# Substitutions in a minibinder against RecX

The target is regulatory protein RecX from Bacteroidota.

Target sequence: MQKKKKYISKDDALLKLQAYCAYQDRCHSEVRSKLLDLGIYGDDLEEIIVALIEDNFLNEERFAKSYARGKFRMKQWGRLKIRRELKFRKISDYCIRKAMEEIEEDDYRKTLKEVILKKKNLTKEPNAYKMRVKLIRYVSGRGYEMEVIKDVINELVF

Starting binder sequence: NEEEEKEEIIEFIKQTFQRVQMAIKVIEKILASGKITKERRKLLRELAKMLIKFAQKMKEYLNQQ

Modelled complex:
Amino acid sequence: MQKKKKYISKDDALLKLQAYCAYQDRCHSEVRSKLLDLGIYGDDLEEIIVALIEDNFLNEERFAKSYARGKFRMKQWGRLKIRRELKFRKISDYCIRKAMEEIEEDDYRKTLKEVILKKKNLTKEPNAYKMRVKLIRYVSGRGYEMEVIKDVINELVF
Amino acid sequence: NEEEEKEEIIEFIKQTFQRVQMAIKVIEKILASGKITKERRKLLRELAKMLIKFAQKMKEYLNQQ
């Protein structure tokens, strides 16, 4: 059954987008997609986006920082994966650099060590060389830089 | 102590944030229904605006913790 309401006023759309942003930080592309889903487009869409920016409901740097902090803390993603996802969302290089500052280097290395040790404990591989290869491949796929991986895995002495 | 009090305040704000989000969602549903007078619509829109601003402030605080 299709949704009955096909039209939403510009004022109601603005209110709904403000609520959307207040629930969770949003990037420009998320806001744009939400407005299109509501049937808002063209000049009306652009005016609502401008209003959201002016009232600080929509902020690219704040989104990028929250995204980086959240993905690192909750998903234990490495910086390369976070960067790729932010670039996919059309976040500027400046805001990506600011976002990476949310991840302290000591915390980053500690988390990588935890991820490696957890994966090692779940992997049946008696050959030490093959185990090392599997672990490097795994955390590289999670977006950790090869130099940092090598530093951390060498500290683990196997 | 000061660390435990901060954690209790953060947890209270998290719970309050969720309750405010639920209230906003209910208001949005009522506003979408079309079963409301113009006077009540105006009141609920003003209430939603205030709750949304409060939610935004709580979100920003929580995201920095």

Every structure and binding outcome here comes from computation, not from experiment.

## Q21S/R45Y/I52D/Q56L

With the starting binder as the baseline, what does Q21S/R45Y/I52D/Q56L do?

Result: Predicted binding is far weaker, and the candidate cannot be placed reliably on the target. In the baseline, I52 on helix 2 nestles against target L15, Q18, A19 and F57. Burying aspartate in this mostly nonpolar patch is probably costly. The other substitutions may contribute, since they remove side chains that hydrogen-bond to the target backbone (Q21, Q56) or pair with target D12 (R45).

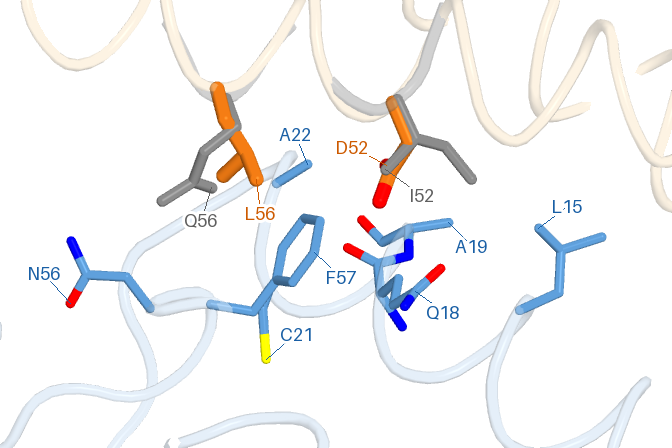
I52D/Q56L laid onto the baseline pose near target L15, N56 and F57, with old side chains gray, new ones orange and target residues blue. In every panel, a dashed line is a polar contact in that particular model; the discussion ignores those that don't recur across predictions.

## A32P/I52A/Q56E

How does the starting binder respond to A32P/I52A/Q56E?

Result: The modelled interface deteriorates sharply, leaving no trustworthy pose. Alanine would fill little of the space that binder I52 occupies, and E56 would put a charge beside target F57. Proline could also disturb helix 1, although binder A32 has no lasting target contact.

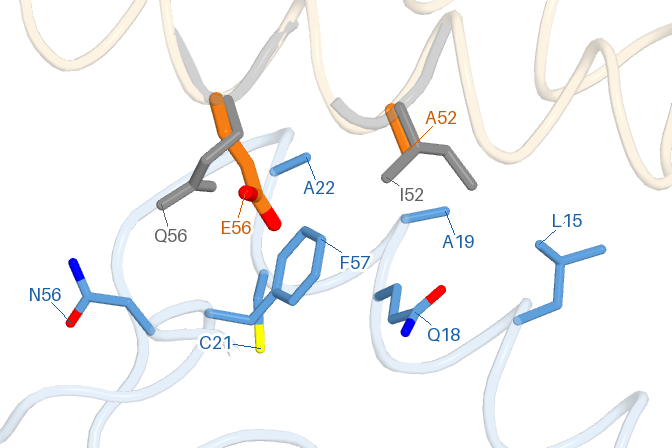
I52A/Q56E overlaid on the baseline pose, beside target L15, A19 and F57.

## F17E/Q21K/L31V/I52M

What follows from F17E/Q21K/L31V/I52M?

Result: Predicted binding is much weaker, and the binder's placement is uncertain. Baseline F17 and Q21, both on helix 1, rest against target Y23, and both become charged. Methionine keeps position 52 nonpolar but trades a branched shape for a flexible one. Either change could plausibly loosen the packing.

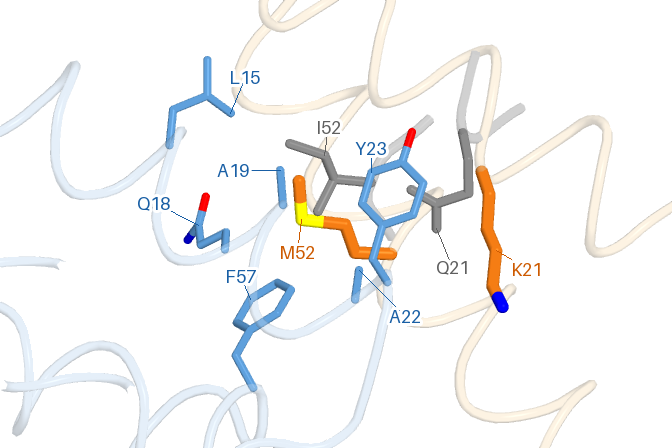
I52M and Q21K with target L15, A22, Y23 and F57.

## I24S/E28D/A32P/R45L

Where does I24S/E28D/A32P/R45L stand against the baseline?

Result: Predicted binding is about the same, although the pose differs. Binder I24 and E28 only graze the target in the baseline, while R45 forms a salt bridge with target D12. None of the new residues makes a consistent contact. That bridge appears dispensable and P32 tolerable, at least in this pose. The starting binder remains the baseline.

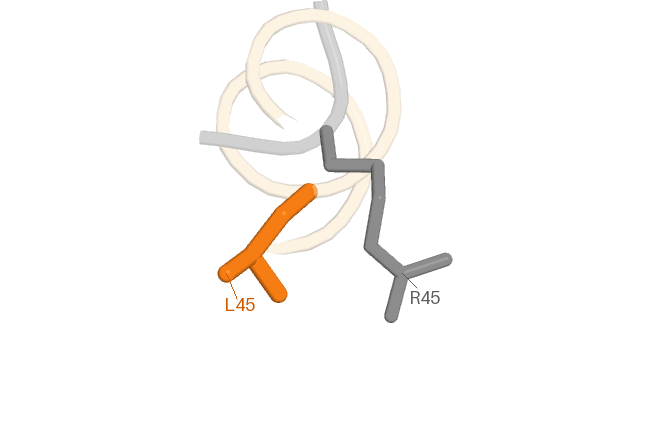
R45L with the old binder laid onto the new pose, and no target residue near enough to draw.

## E28W/K59L/N63H

What is the effect of E28W/K59L/N63H?

Result: The modelled interface deteriorates. Binder W28 gains packing against target D12, L15 and K16, but polar links disappear near the end of helix 2. Binder L59 touches target A22 and Q24 without lysine's salt bridge to D25 or its hydrogen bond to the C21 backbone. Binder H63 keeps the backbone hydrogen bond to target R69 but loses the bond to D25. These losses seem to outweigh the added packing.

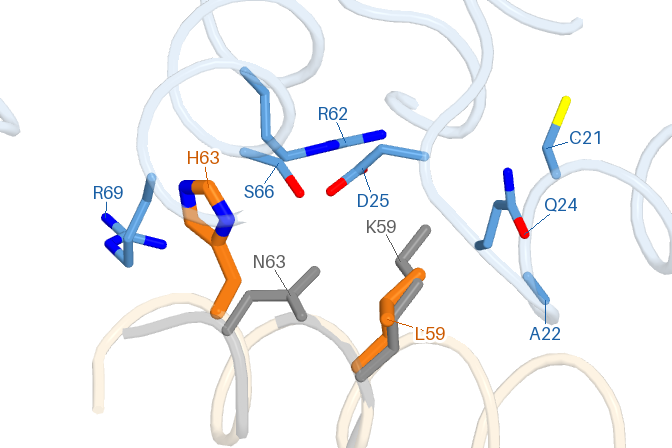
K59L/N63H beside target C21, Q24, D25 and R69.

## Q21E/A32Q/K59R/Q64F

How does Q21E/A32Q/K59R/Q64F fare?

Result: Predicted binding is far weaker. Binder R59 retains the salt bridge with target D25 and adds contacts, so its own interactions do not explain the drop. However, binder E21 loses the hydrogen bond to the target A22 backbone, F64 finds no steady partner, and E60 no longer pairs with target R62. These changes may share the blame.

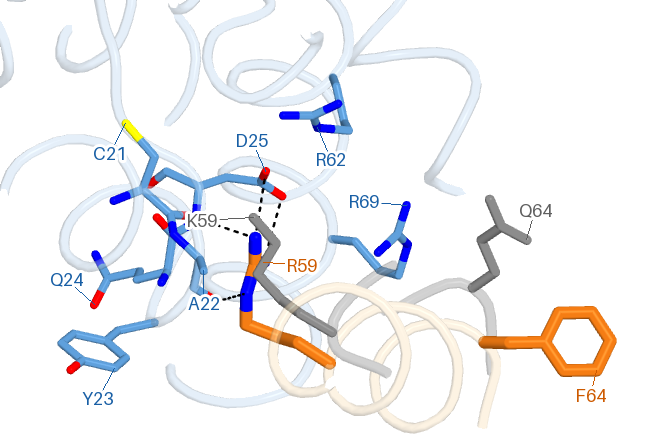
K59R/Q64F with target A22, D25, R62 and R69.

## A32V/A48E/Q56L/K59A

What happens with A32V/A48E/Q56L/K59A?

Result: The modelled interface deteriorates greatly, and no dependable pose emerges. Alanine cannot reproduce the bonds from binder K59 to target C21 and D25, nor can leucine replace Q56's hydrogen bond to the target N56 backbone. A48E would also bring a charge against target L15, probably a poor match.

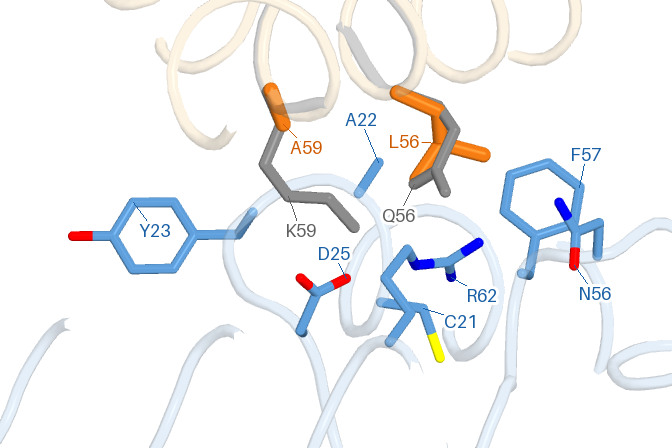
K59A and Q56L superimposed on the baseline pose, near target C21, D25, N56 and F57.

## Q21A/I24V/E60D/N63A

Does Q21A/I24V/E60D/N63A change the prediction?

Result: Predicted binding becomes much weaker, with no reliable placement. All four side chains shrink. The alanines cannot make the side-chain hydrogen bonds from binder Q21 to target A22 and from N63 to target D25, and D60 may fall short of target R62. Lost reach is a reasonable explanation.

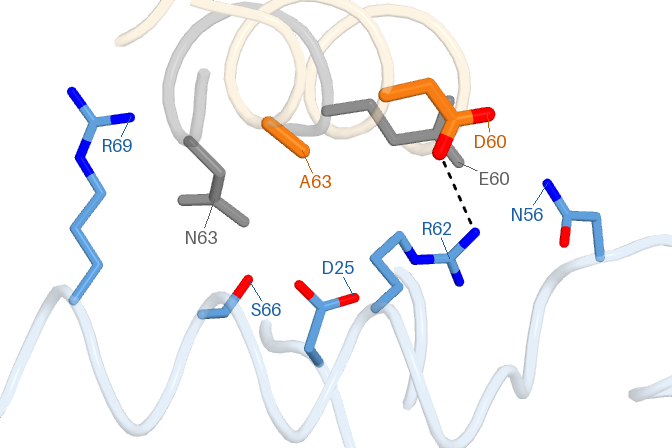
N63A and E60D alongside target D25, R62 and R69.

## E28D/L31Y/R41E/K59R

How does E28D/L31Y/R41E/K59R compare with the baseline?

Result: The modelled interface deteriorates severely. Binder D28 gains a salt bridge with target K16 and R59 keeps the one with D25, but E41 places a negative charge near target D12. Elsewhere, binder F17, A48 and N63 lose their contacts with target Y23, L15 and R69, respectively. Repulsion or the bulkier arginine may shift the helices.

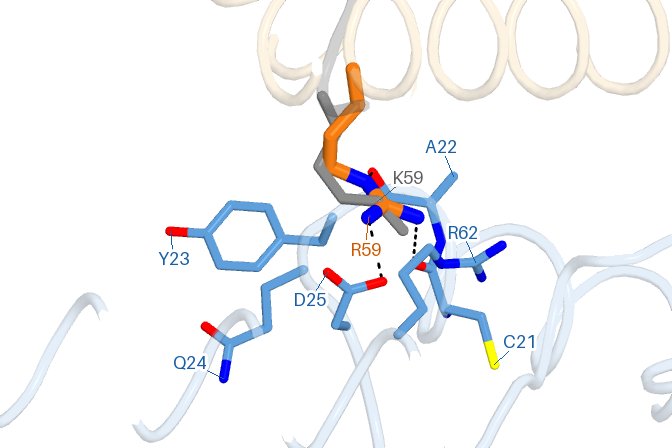
K59R among target C21, A22, Q24 and D25.

## R41A/A48I/Q65W

What comes of R41A/A48I/Q65W?

Result: This candidate has far weaker predicted binding. Binder I48 still meets target L15, and K59 gains contact with target A22. However, A41 gives up a glancing contact with target D12, and terminal W65 loses the backbone hydrogen bond to target R73. Isoleucine might crowd position 48, but the contacts do not clearly explain so large a drop.

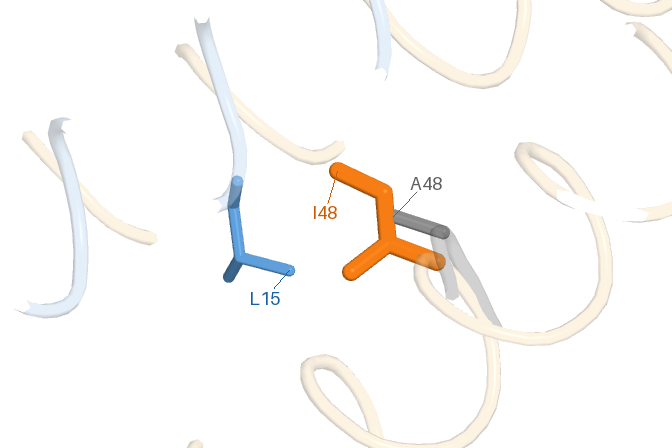
A48I next to target L15.

## Q56Y/K59L/Q64T/Q65W

What does Q56Y/K59L/Q64T/Q65W do to the interface?

Result: The modelled interface deteriorates steeply, and the pose is unresolved. Leucine at binder position 59 again offers no charge to target D25. Tyrosine may also be too bulky where binder Q56 lies against target F57, though the effects cannot be separated.

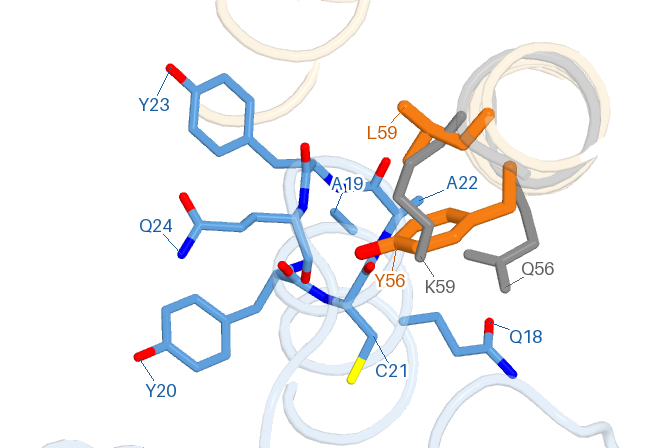
K59L and Q56Y laid onto the baseline pose, with target Q18 through Q24.

## I24V/L31S/I52K

How does the baseline respond to I24V/L31S/I52K?

Result: Binding is predicted to be far weaker, without a convincing pose. Binder I24 and L31 only brush the target, so suspicion falls on lysine entering I52's site between target L15, A19 and F57. Since aspartate, alanine and methionine also accompany large losses there, the site may select for shape as well as nonpolar character.

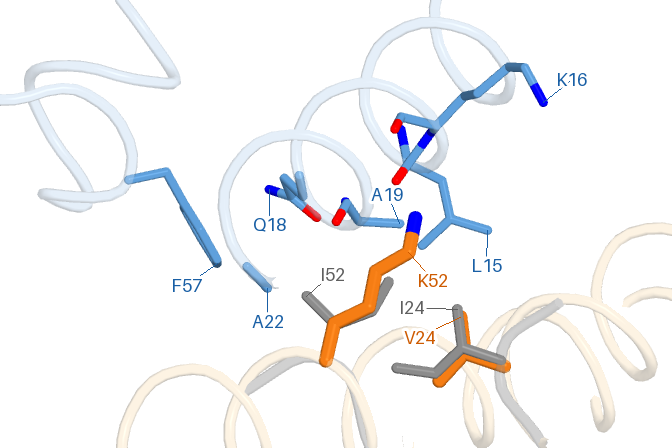
I52K and I24V overlaid on the baseline pose, near target L15, A19 and F57.

## V20T/A23V/E28L/R45K

Where does V20T/A23V/E28L/R45K land?

Result: The modelled interface holds roughly level, and the starting binder stays the baseline. Binder positions 20 and 23 have no steady target contact before or after, and K45 preserves the salt bridge with target D12. Binder L28 adds packing against target L15, without a net benefit in this combination.

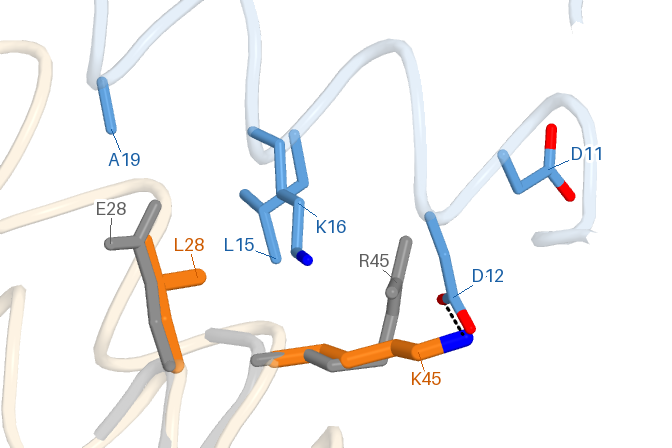
R45K and E28L with target D12, L15 and K16.

## F17Q/Q18K/Q21F/E28F

What is the effect of F17Q/Q18K/Q21F/E28F?

Result: The modelled interface improves, and this candidate becomes the baseline. Binder F28 lies across target L15, K16 and A19, a surface that glutamate only skims. Binder F21 packs against target A22 and Y23, giving up glutamine's hydrogen bond. Binder Q17 loses contact with target Y23, K18 has no steady partner, and E60 lets go of target R62. The two new rings probably cover enough nonpolar surface to compensate, though neither is tested alone.

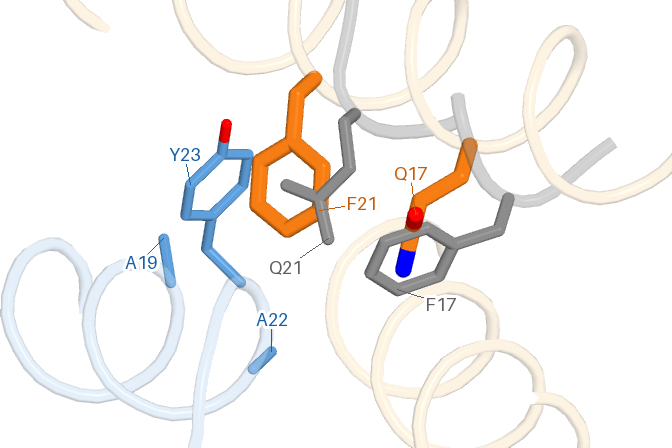
Q21F and F17Q beside target A19, A22 and Y23.

## I13V/Q17F/F21K/F28L

Applied to this baseline, what does I13V/Q17F/F21K/F28L do?

Result: Predicted binding is essentially unchanged, so the baseline stays. Binder L28 keeps target L15 and K16 but misses A19, and K21 keeps target Y23 but misses A22. Meanwhile, binder F17, I24 and K25 all gain packing against Y23, which may offset those losses. Position 13 remains out of steady contact.

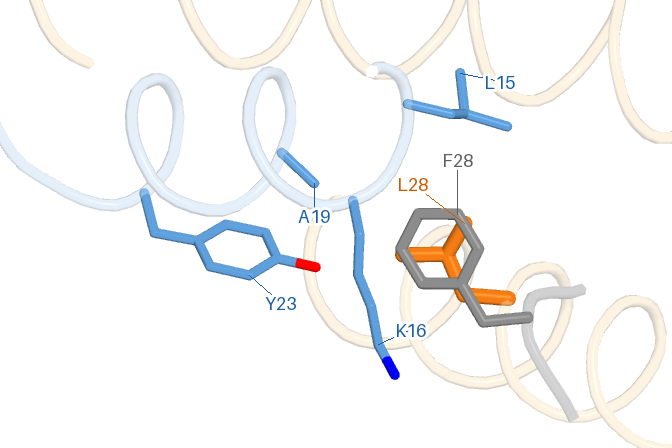
F28L with target L15, K16, A19 and Y23.

## A32D/A55L/Q56M

How does A32D/A55L/Q56M fare?

Result: Predicted binding is stronger, and all three substitutions join the baseline. Binder D32 forms a salt bridge with target K16, where alanine has no partner. Binder L55 reaches target A22 and Y23, whereas alanine only grazes A22. M56 packs against target A22 and F57, as Q56 does in the preceding baseline. Elsewhere, binder R41 pairs with target D12, and R45 and K59 gain packing against target L15 and A22 as A48 and F21 lose it. Better charge pairing and fuller packing probably both contribute.

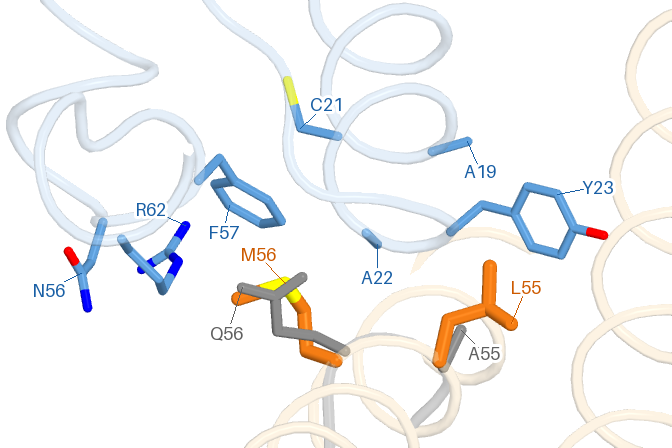
Q56M and A55L near target A22, Y23 and F57.

## F21K/D32K/M56Q

What follows from F21K/D32K/M56Q?

Result: The modelled interface deteriorates sharply, and the baseline is kept. Reversing the charge at binder position 32 removes the bridge to target K16 and puts lysine near target K6. Binder K21 retains target Y23, but both it and F28 lose target A19. Binder Q56 touches the same residues as methionine, so the charge reversal and lost packing are the likelier causes.

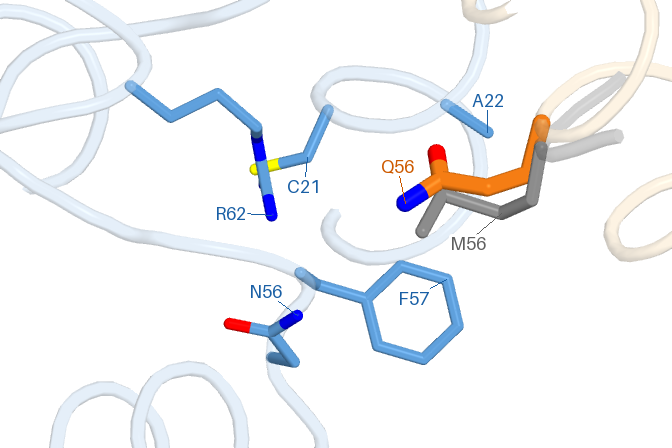
M56Q beside target A22, N56 and F57.

## What RecX wants from a binder

The best design carries F17Q/Q18K/Q21F/E28F and A32D/A55L/Q56M. Its interface is modelled with confidence, and its predicted binding is far stronger than that of the starting binder.

Final sequence: NEEEEKEEIIEFIKQTQKRVFMAIKVIFKILDSGKITKERRKLLRELAKMLIKFLMKMKEYLNQQ

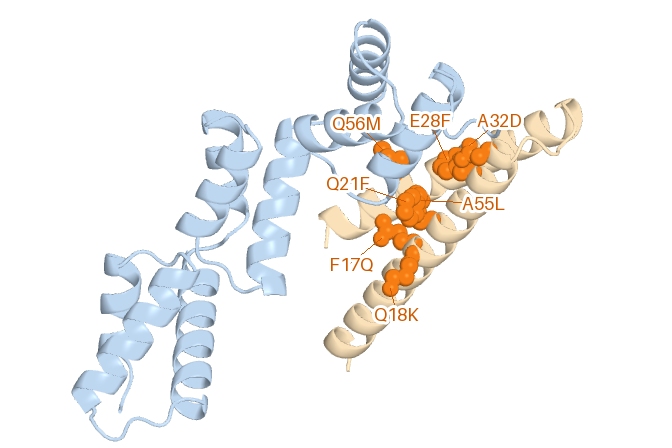
The whole final complex, with the target pale blue, the binder pale orange and side chains that differ from the start as orange spheres.

The predictions favor broad nonpolar coverage of target L15, A19, A22, Y23 and F57. Binder I52 sits at the centre, supported by L55 and M56 on helix 2 and F21 and F28 on helix 1. Helix 1 allows some variety: K21 and L28 serve about as well in a candidate that also restores F17.

Around this core, the predictions favor complementary polar groups. Binder R41 and R45 offer positive charge to target D12, and D32 offers negative charge to target K16. Binder K59 and N63 hold target D25 while also hydrogen-bonding to target C21 and R69. The bridge from binder E60 to target R62 appears optional.

The predictions argue against replacing I52 or K59, even with methionine and arginine respectively, and against an acid at binder position 41 or lysine at 32. Because every candidate combines substitutions, these preferences remain inferences about the individual positions.